# Mutating a minibinder against a Burkholderiales integrase

The target was an integrase from Burkholderiales, possibly a single domain of it.

Target sequence: MRLHRNTPPDTNTDFLRRYARGMLRSAHSDQPSKALPIVRRVHAAGKAADARVTQLYHARTALQLKHMFRTLAAELGYATWDACKRDIDRRPPEVLDRFRLDLGAFGDHEQIWFADQSTAAAWQREHGGRMVEYGKQAVVMPG

Starting minibinder: MEEEIKEIVEILKKEYGDRIKVEIISNSDGDLLVTLTVDGKKKRAVIPSTDADAVIDFILERGLQ

In silico complex, binder last:
């Protein structure tokens, strides 16, 4: 366990680099529950793979850190990791909340998942709570 | 894409055995009610039937926690 005291705040790029290393460890795992979610995301970010998610899963030991960076960049709306690095540090840290959610942030809260953001927003307006956008999906955590 | 969902569930069943169950129910509005049960804990999502990727994402990213 490492303790950090009085360190400067991490940049968004620093966060993403640490998160990507965790992605790679999970992608290489022998546990499908750890590896499949990462493999699915890498597959979805790939452009022209004929392979299915399950084919990529069985070949997952070939995945490298660069594939994790490319995936994160695509999920954040950038064409490349280099484009992401040039821009992401000037964005609010909240743009990374979906990744914090993956790491267990908000784990003490009830989470209500919606397949689309407009449905989540309508629910939030009626019942309150905090919304975190998650690609096309959203999660709402009522108070 | 429905076949891929079944394959993913089969891979997960190698880890979880009977502790995992996925139920998908269509409604007349073109939505799927997806219920994932892991160790007795149920999680549900309402997903358009045209969006198989959202079903996969629900199962893999939220339902296994």
């Amino acid at each position: 366990m490492r303790l950090h005291r009085n360190t400067p705040p991490d940049t968004n790029t620093d966060f993403l680099r640490r998160y990507a290393r965790g992605m790679l460890r999970s992608a290489h795992s022998d546990q499908p529950s750890k590896a499949l979610p990462i493999v699915r995301r890498v597959h979805a970010a790939g452009k022209a793979a004929d392979a299915r998610v399950t084919q990529l899963y069985h070949a997952r030991t070939a995945l490298q850190l660069k594939h994790m960076f490319r995936t994160l960049a695509a999920e954040l709306g950038y064409a490349t990791w280099d484009a992401c690095k040039r821009d992401i540090d000037r964005r609010p840290p909240e743009v990374l909340d979906r990744f914090r959610l993956d790491l267990g942030a908000f784990g003490d809260h009830e989470q209500i998942w919606f397949a689309d953001q407009s449905t989540a927003a309508a629910w939030q307006r009626e019942h309150g709570g905090r919304m975190v956008e998650y690609g096309k999906q959203a999660v709402v955590m009522p108070g | 894409m429905e076949e891929e969902i079944k394959e993913i569930v089969e891979i997960l069943k190698k880890e979880y055995g009977d502790r995992i169950k996925v139920e998908i129910i269509s409604n007349s509005d073109g939505d799927l009610l997806v219920t994932l049960t892991v160790d007795g804990k149920k999680k549900r999502a309402v997903i358009p039937s045209t969006d198989a990727d959202a079903v996969i994402d629900f199962i893999l990213e939220r339902g296994l926690q």

All structures and mutational effects described here were computed, and none was measured in an experiment.

## The binder's helices at target Leu36 and Arg40

Step 1 introduced Ile11Gly into binder helix 1, and the variant was predicted to bind far more weakly than the starting design. Ile11 had nestled among target Pro32, Leu36, Thr54 and Tyr57, whereas the glycine variant could not be placed reliably on the target. Glycine probably left this largely nonpolar patch uncovered and may also have loosened the helix. Ile11 was retained.

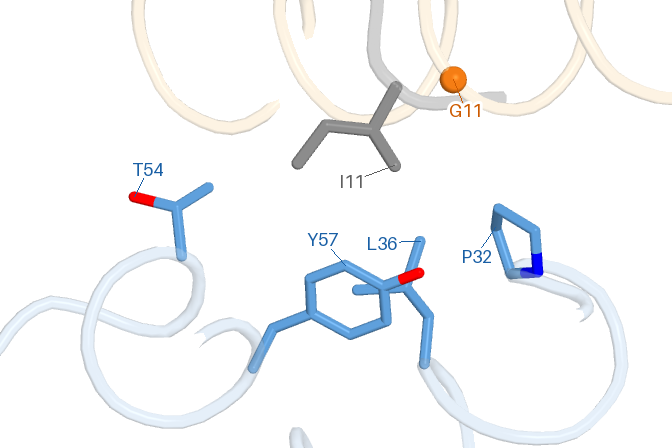
Ile11Gly beside target Pro32, Leu36, Thr54 and Tyr57, with the old side chain in gray, the new residue in orange and the target's residues in blue. Dashes in these pictures mark polar contacts in a single prediction; the description keeps to bonds found in a majority of the models.

In step 2, Leu60Phe in helix 2 made predicted binding much weaker. Leucine had rested against target Leu36, Pro37 and Arg40. Phenylalanine no longer reached Arg40, and packing was also lost between binder Leu12 and target Leu36, among other places. The rigid ring may have been too bulky to let both helices settle, and it was not kept.

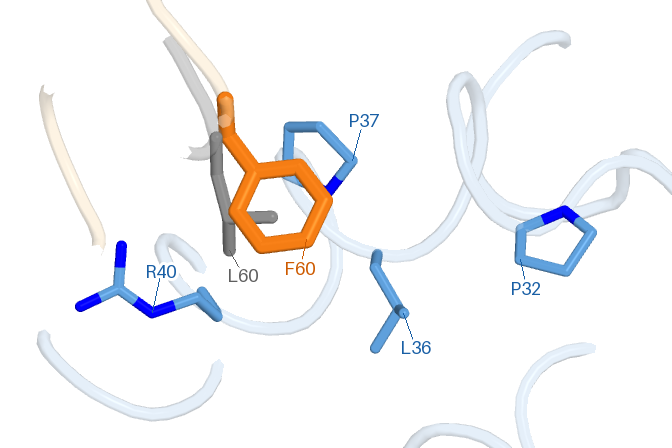
Leu60Phe with target Pro32, Leu36, Pro37 and Arg40.

Step 3, Asp57Tyr in helix 2, left predicted binding about the same. A salt bridge to target Arg40 gave way to packing against Arg40 and Gln137. Binder Asp53 also lost its hold on that arginine, but binder Glu61 formed a new salt bridge to it, suggesting that one nearby carboxylate could stand in for another. The starting design remained the best so far.

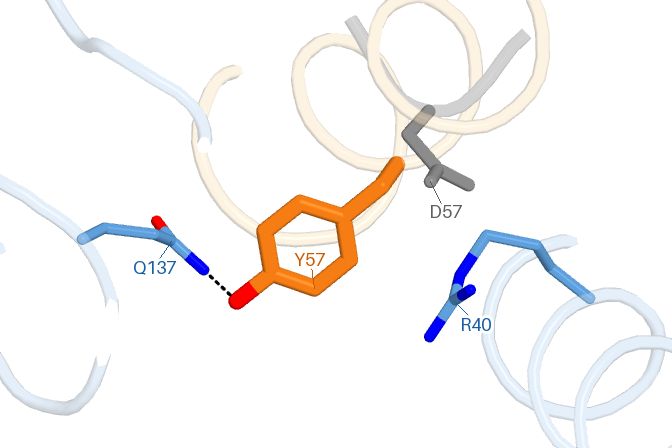
Asp57Tyr with target Arg40 and Gln137.

Step 4 combined Glu4Phe/Leu12Met/Asp57Asn/Gln65Arg and was predicted to bind far more weakly. In helix 1, Phe4 still touched target Val53 but could not hydrogen-bond to its backbone, and Met12 exchanged target Leu36 for Ser33 while staying on Pro32. Neutral Asn57 replaced the salt bridge to target Arg40 with a hydrogen bond, and terminal residue 65 had no lasting contact in either form. No single mutation could be blamed, and all were dropped.

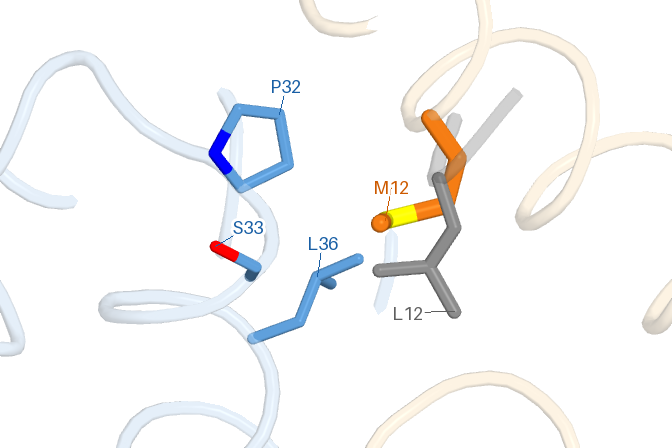
Leu12Met with target Pro32, Ser33 and Leu36.

## Helix 1 around target Pro32 and Ser33

With Glu15Asn in step 5, the binder was predicted to bind much more weakly. Glu15, in helix 1, had lain along target Gln31, Pro32 and Ser33, hydrogen-bonding to the serine's side chain and backbone. Asparagine kept only the Pro32 contact, and binder Glu4 lost its hydrogen bond to target Val53. The shorter, neutral side chain apparently could not replace the glutamate at Ser33, so Glu15 stayed.

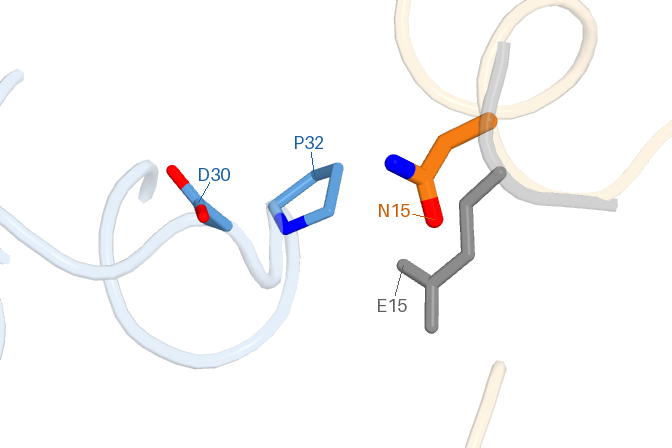
Glu15Asn near target Asp30 and Pro32, with the old binder superimposed on the new pose.

Step 6, Ile8Leu/Leu33Asp/Asp39Asn/Arg44Lys, made little difference to predicted binding. In helix 1, Leu8 packed against target Leu36 and Thr54, which isoleucine had only grazed. The other mutations lay in the binder's strands and a loop, without persistent target contacts. Binder Glu61 meanwhile lost touch with target Arg41 and Tyr134. These changes may have been minor or may have cancelled out, and the set was not carried forward.

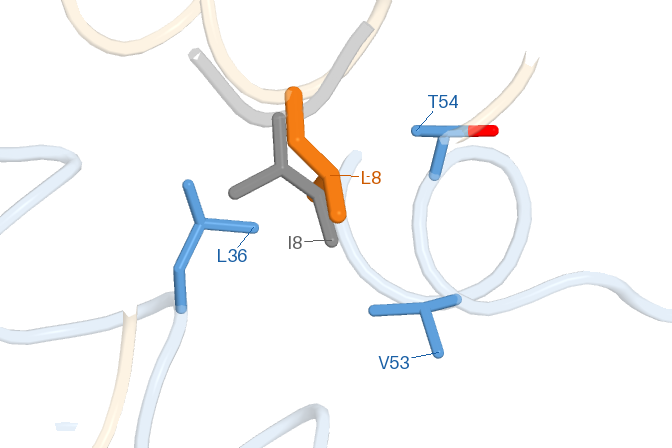
Ile8Leu with target Leu36, Val53 and Thr54.

The Glu15Thr variant of step 7 was predicted to bind more weakly. Like asparagine, threonine touched only target Pro32 and gave up the hydrogen bonds to Ser33. Here the binder shifted, and its Tyr16 gained a hydrogen bond to target Ser33, which might explain the smaller penalty. Glutamate was again retained.

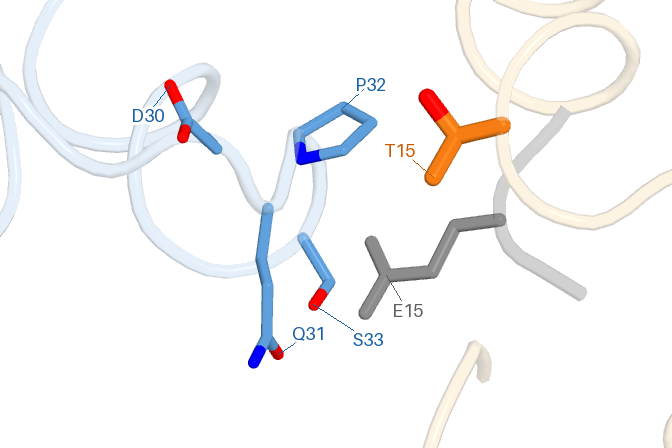
Glu15Thr with target Asp30, Gln31, Pro32 and Ser33.

Step 8 brought together Glu4Arg/Ile11Lys/Glu15Ser/Asp53Glu, and predicted binding became far weaker. No dependable pose emerged, so the new contacts were unknown. Plausible causes included a charged lysine facing the nonpolar patch around target Leu36, a serine too short for target Ser33, and a reversed charge near target Arg52. The effect of lengthening the acid facing target Arg40 could not be separated from these, and the variant was discarded.

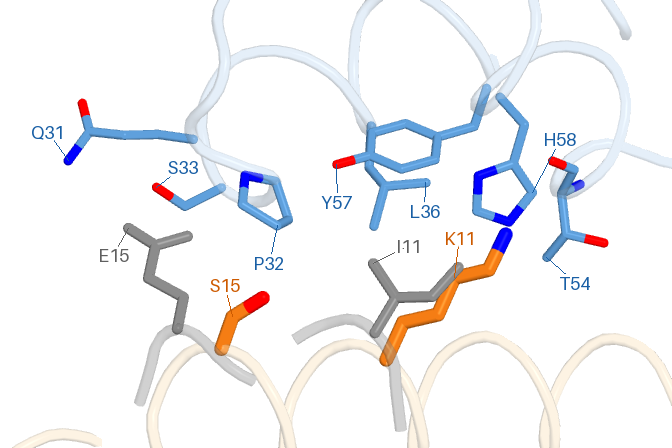
Ile11Lys/Glu15Ser superimposed on the earlier design's pose, near target Gln31, Pro32, Ser33, Leu36 and Tyr57.

Ile11Tyr, in step 9, was predicted to bind far more weakly. Isoleucine's fit against target Pro32, Leu36, Thr54 and Tyr57 gave way to a complex too uncertain to interpret. Together with the glycine result, this suggested a site that needed filling but had little room for a large ring with a polar tip. The starting design was still the best so far.

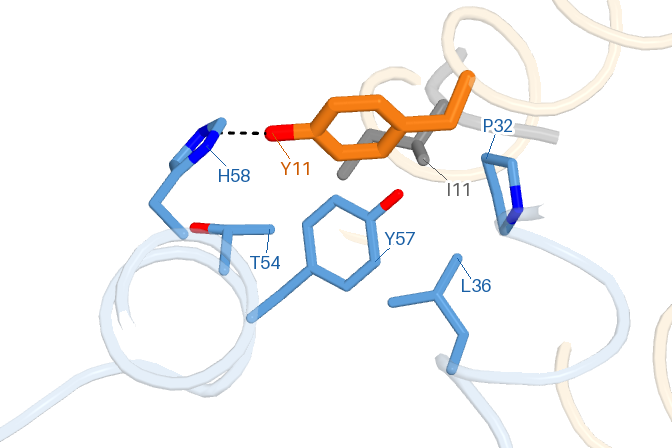
Ile11Tyr with target Pro32, Leu36, Thr54, Tyr57 and His58.

## From target Tyr134 across the face of both helices

Step 10 placed Glu61Thr in helix 2, and the variant was predicted to bind more tightly. Glutamate had touched target Arg41 and Tyr134 and hydrogen-bonded to the tyrosine. Threonine kept just the packing against Tyr134, while binder Arg62 lost its hydrogen bond to target Gln111. These losses did not explain the gain, although a small neutral residue may cost less to shield from water than a carboxylate. This variant became the best design so far.

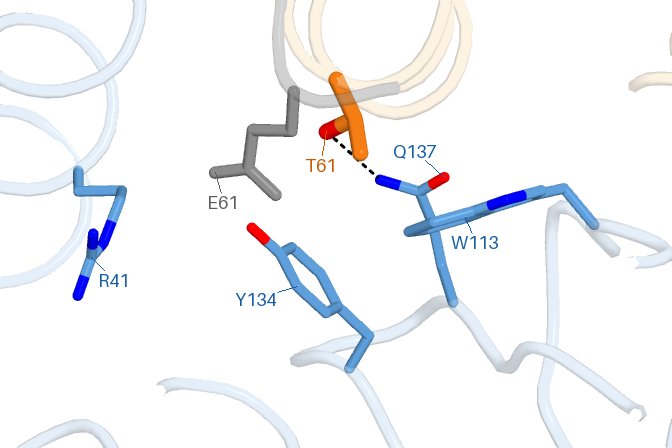
Glu61Thr with target Arg41, Trp113, Tyr134 and Gln137.

Adding Glu4Ile/Glu7Ile/Asp53Ala/Ile56Lys in step 11 gave much weaker predicted binding than the Thr61 design. The variant's position on the target was unresolved. Isoleucine side chains could not have reproduced the hydrogen bond from Glu4 to the backbone of target Val53, or the polar links from Glu7 to target Arg52 and Thr54. In helix 2, an acid beside target Arg40 was removed and a potentially repulsive lysine replaced a packing partner. Any of these could have contributed, and none was kept.

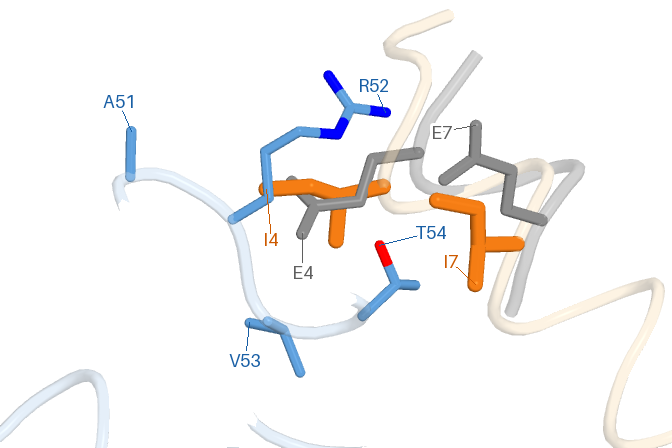
Glu4Ile/Glu7Ile superimposed on the earlier design's pose, with target Ala51, Arg52, Val53 and Thr54.

In step 12, Ile11Leu was predicted to bind about as tightly as the best design so far. Leucine kept target Pro32, Leu36 and Tyr57 but lost Thr54. Nearby, binder Leu12 gained contact with target Ser33, and binder Glu15 hydrogen-bonded to target Gln31. The site thus seemed to accept either aliphatic isomer. The mutation was not adopted at this step.

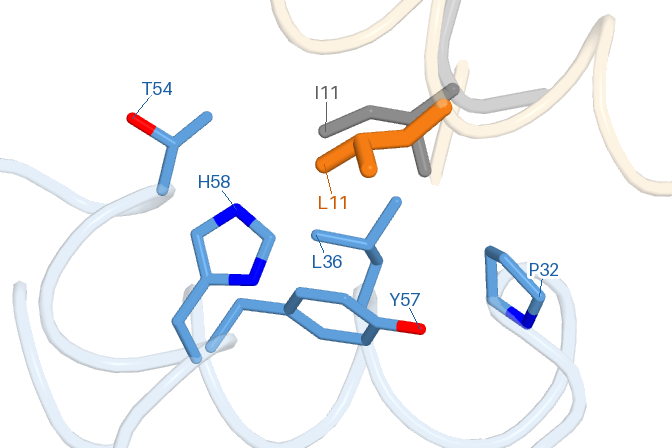
Ile11Leu with target Pro32, Leu36, Thr54, Tyr57 and His58.

Step 13 introduced Leu12Trp/Glu15Tyr/Arg62Trp/Leu64Phe, which weakened predicted binding greatly. Previously, Leu12 had met target Pro32 and Leu36, Glu15 and Leu64 had met target Ser33, and Arg62 had leaned on target Trp113. The variant yielded no trustworthy pose. Its aromatic rings may have crowded the surface around Ser33, although losing Glu15 had been costly even alone. It was set aside.

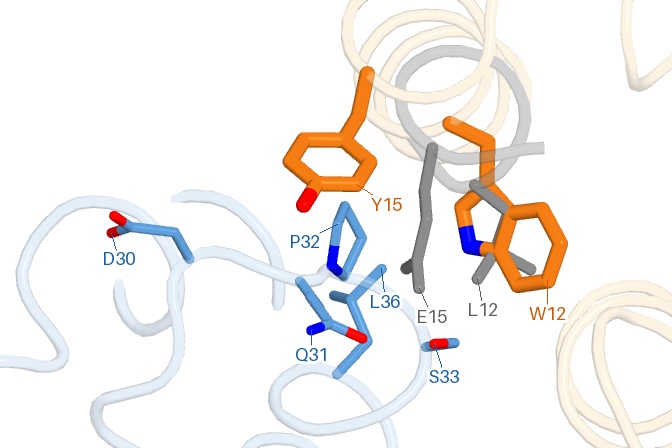
Leu12Trp/Glu15Tyr with target Asp30, Gln31, Pro32, Ser33 and Leu36.

For Glu4Gln/Phe58His/Leu60Met/Leu64Ala, in step 14, the prediction was far weaker binding. Gln4 kept the hydrogen bond to the backbone of target Val53 but stopped packing against Arg52 and Val53. In helix 2, Met60 traded target Pro37 for Val53, Ala64 touched target Pro37 as well as Ser33, and His58 brushed target Trp113 where phenylalanine had made no stable contact. Binder Asp53 also lost its salt bridge to target Arg40. Helix 2 may have been seated less well, but no mutation was tested alone, and the Thr61 design stood.

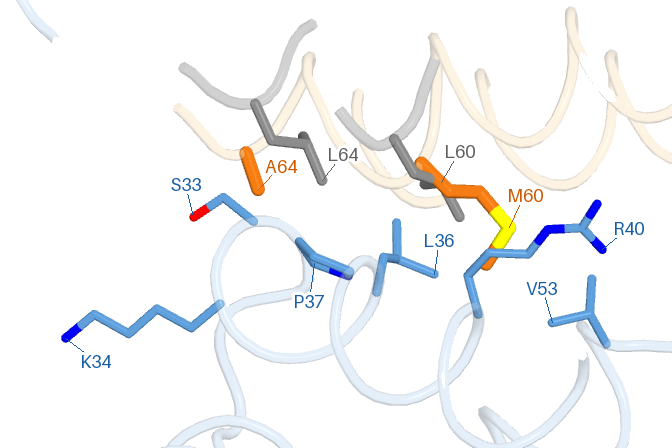
Leu60Met/Leu64Ala with target Ser33, Leu36, Pro37, Arg40 and Val53.

## Around target Lys136, Arg40 and Arg52

Predicted binding was essentially unchanged by Ala54Ser in step 15. This helix 2 alanine had no regular partner on the target, and serine only skimmed target Lys136. The position was probably too peripheral for an added hydroxyl to matter, and alanine stayed.

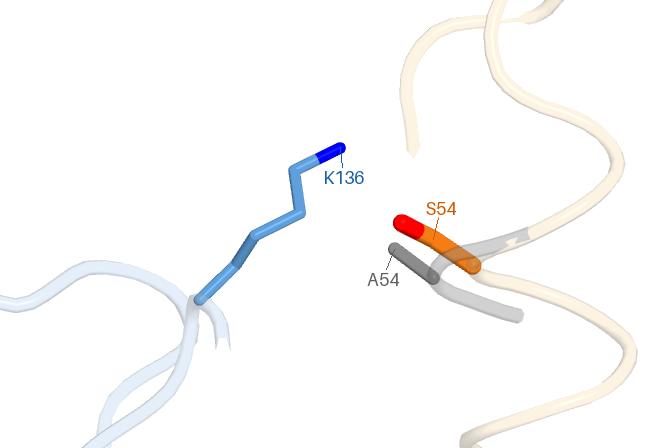
Ala54Ser with target Lys136.

Step 16 combined Ile11Leu/Val38Leu/Val46Thr/Asp53Glu and was predicted to bind more tightly. Leu11 again covered target Pro32, Leu36 and Tyr57 without Thr54. Glu53 kept the salt bridge and packing with target Arg40, though the hydrogen bond from its backbone was lost. In the binder's strands, residue 38 still had no sustained contact and residue 46 still only grazed target Ala115. Elsewhere, target Ser33 gained packing from binder Leu12 and a hydrogen bond from binder Tyr16, and binder Gln65 settled against target Trp113. Since Ile11Leu alone had been neutral, the gain probably involved the other mutations or their combination. All four joined Thr61 in the best design so far.

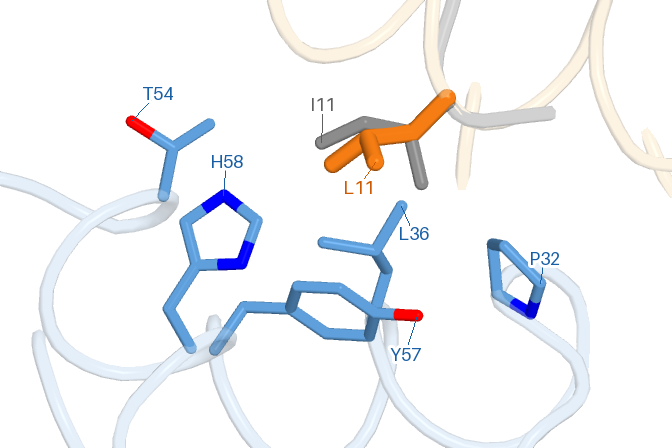
Ile11Leu among target Pro32, Leu36, Thr54, Tyr57 and His58.

With Glu7Gln in helix 1, the variant of step 17 was predicted to bind about equally well. Glutamine preserved the hydrogen bond to target Thr54 but lost the packing there and the salt bridge to target Arg52. The charge therefore appeared dispensable, as is often true of salt bridges exposed to water. Glu7 was retained.

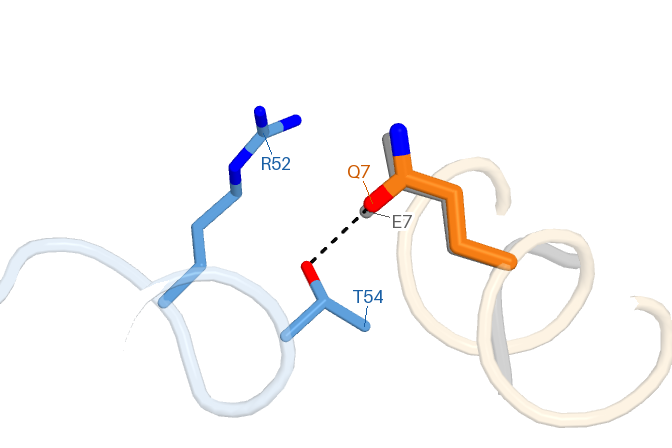
Glu7Gln with target Arg52 and Thr54.

## The interface as a whole

The best design overall carried Ile11Leu/Val38Leu/Val46Thr/Asp53Glu/Glu61Thr and was predicted to bind more tightly than the starting design. Its confidently modelled interface also included a salt bridge from binder Asp51 to target Lys136 and a hydrogen bond from binder Thr61 to target Gln137.

Final sequence: MEEEIKEIVELLKKEYGDRIKVEIISNSDGDLLVTLTLDGKKKRATIPSTDAEAVIDFILTRGLQ

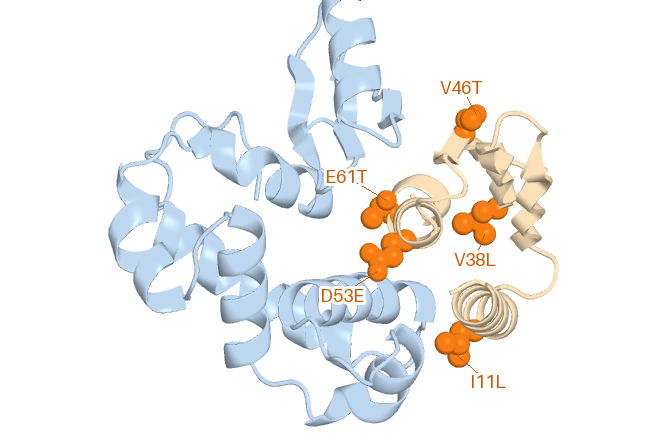
The whole final complex, with the target in pale blue, the binder in pale orange and the side chains that differ from the start as orange spheres.

The predictions favored medium-sized aliphatic side chains on the target's nonpolar surface: isoleucine or leucine at binder position 11, against target Pro32, Leu36 and Tyr57, and leucine at binder position 60, against target Leu36, Pro37 and Arg40. They also favored glutamate at binder position 15, hydrogen-bonded to target Ser33, and threonine over glutamate at binder position 61, beside target Tyr134. The best design met target Arg40 with acids at binder positions 53 and 57, although the placement of that charge seemed flexible, and a neutral hydrogen-bonding side chain sufficed at binder position 7.

The binder mutations most clearly disfavored were glycine or tyrosine at position 11, asparagine or threonine at 15, and phenylalanine at 60. With less certainty about the individual residues, the predictions also argued against crowding aromatic rings around target Ser33 and against removing the acidic partners of target Arg40 and Arg52 together.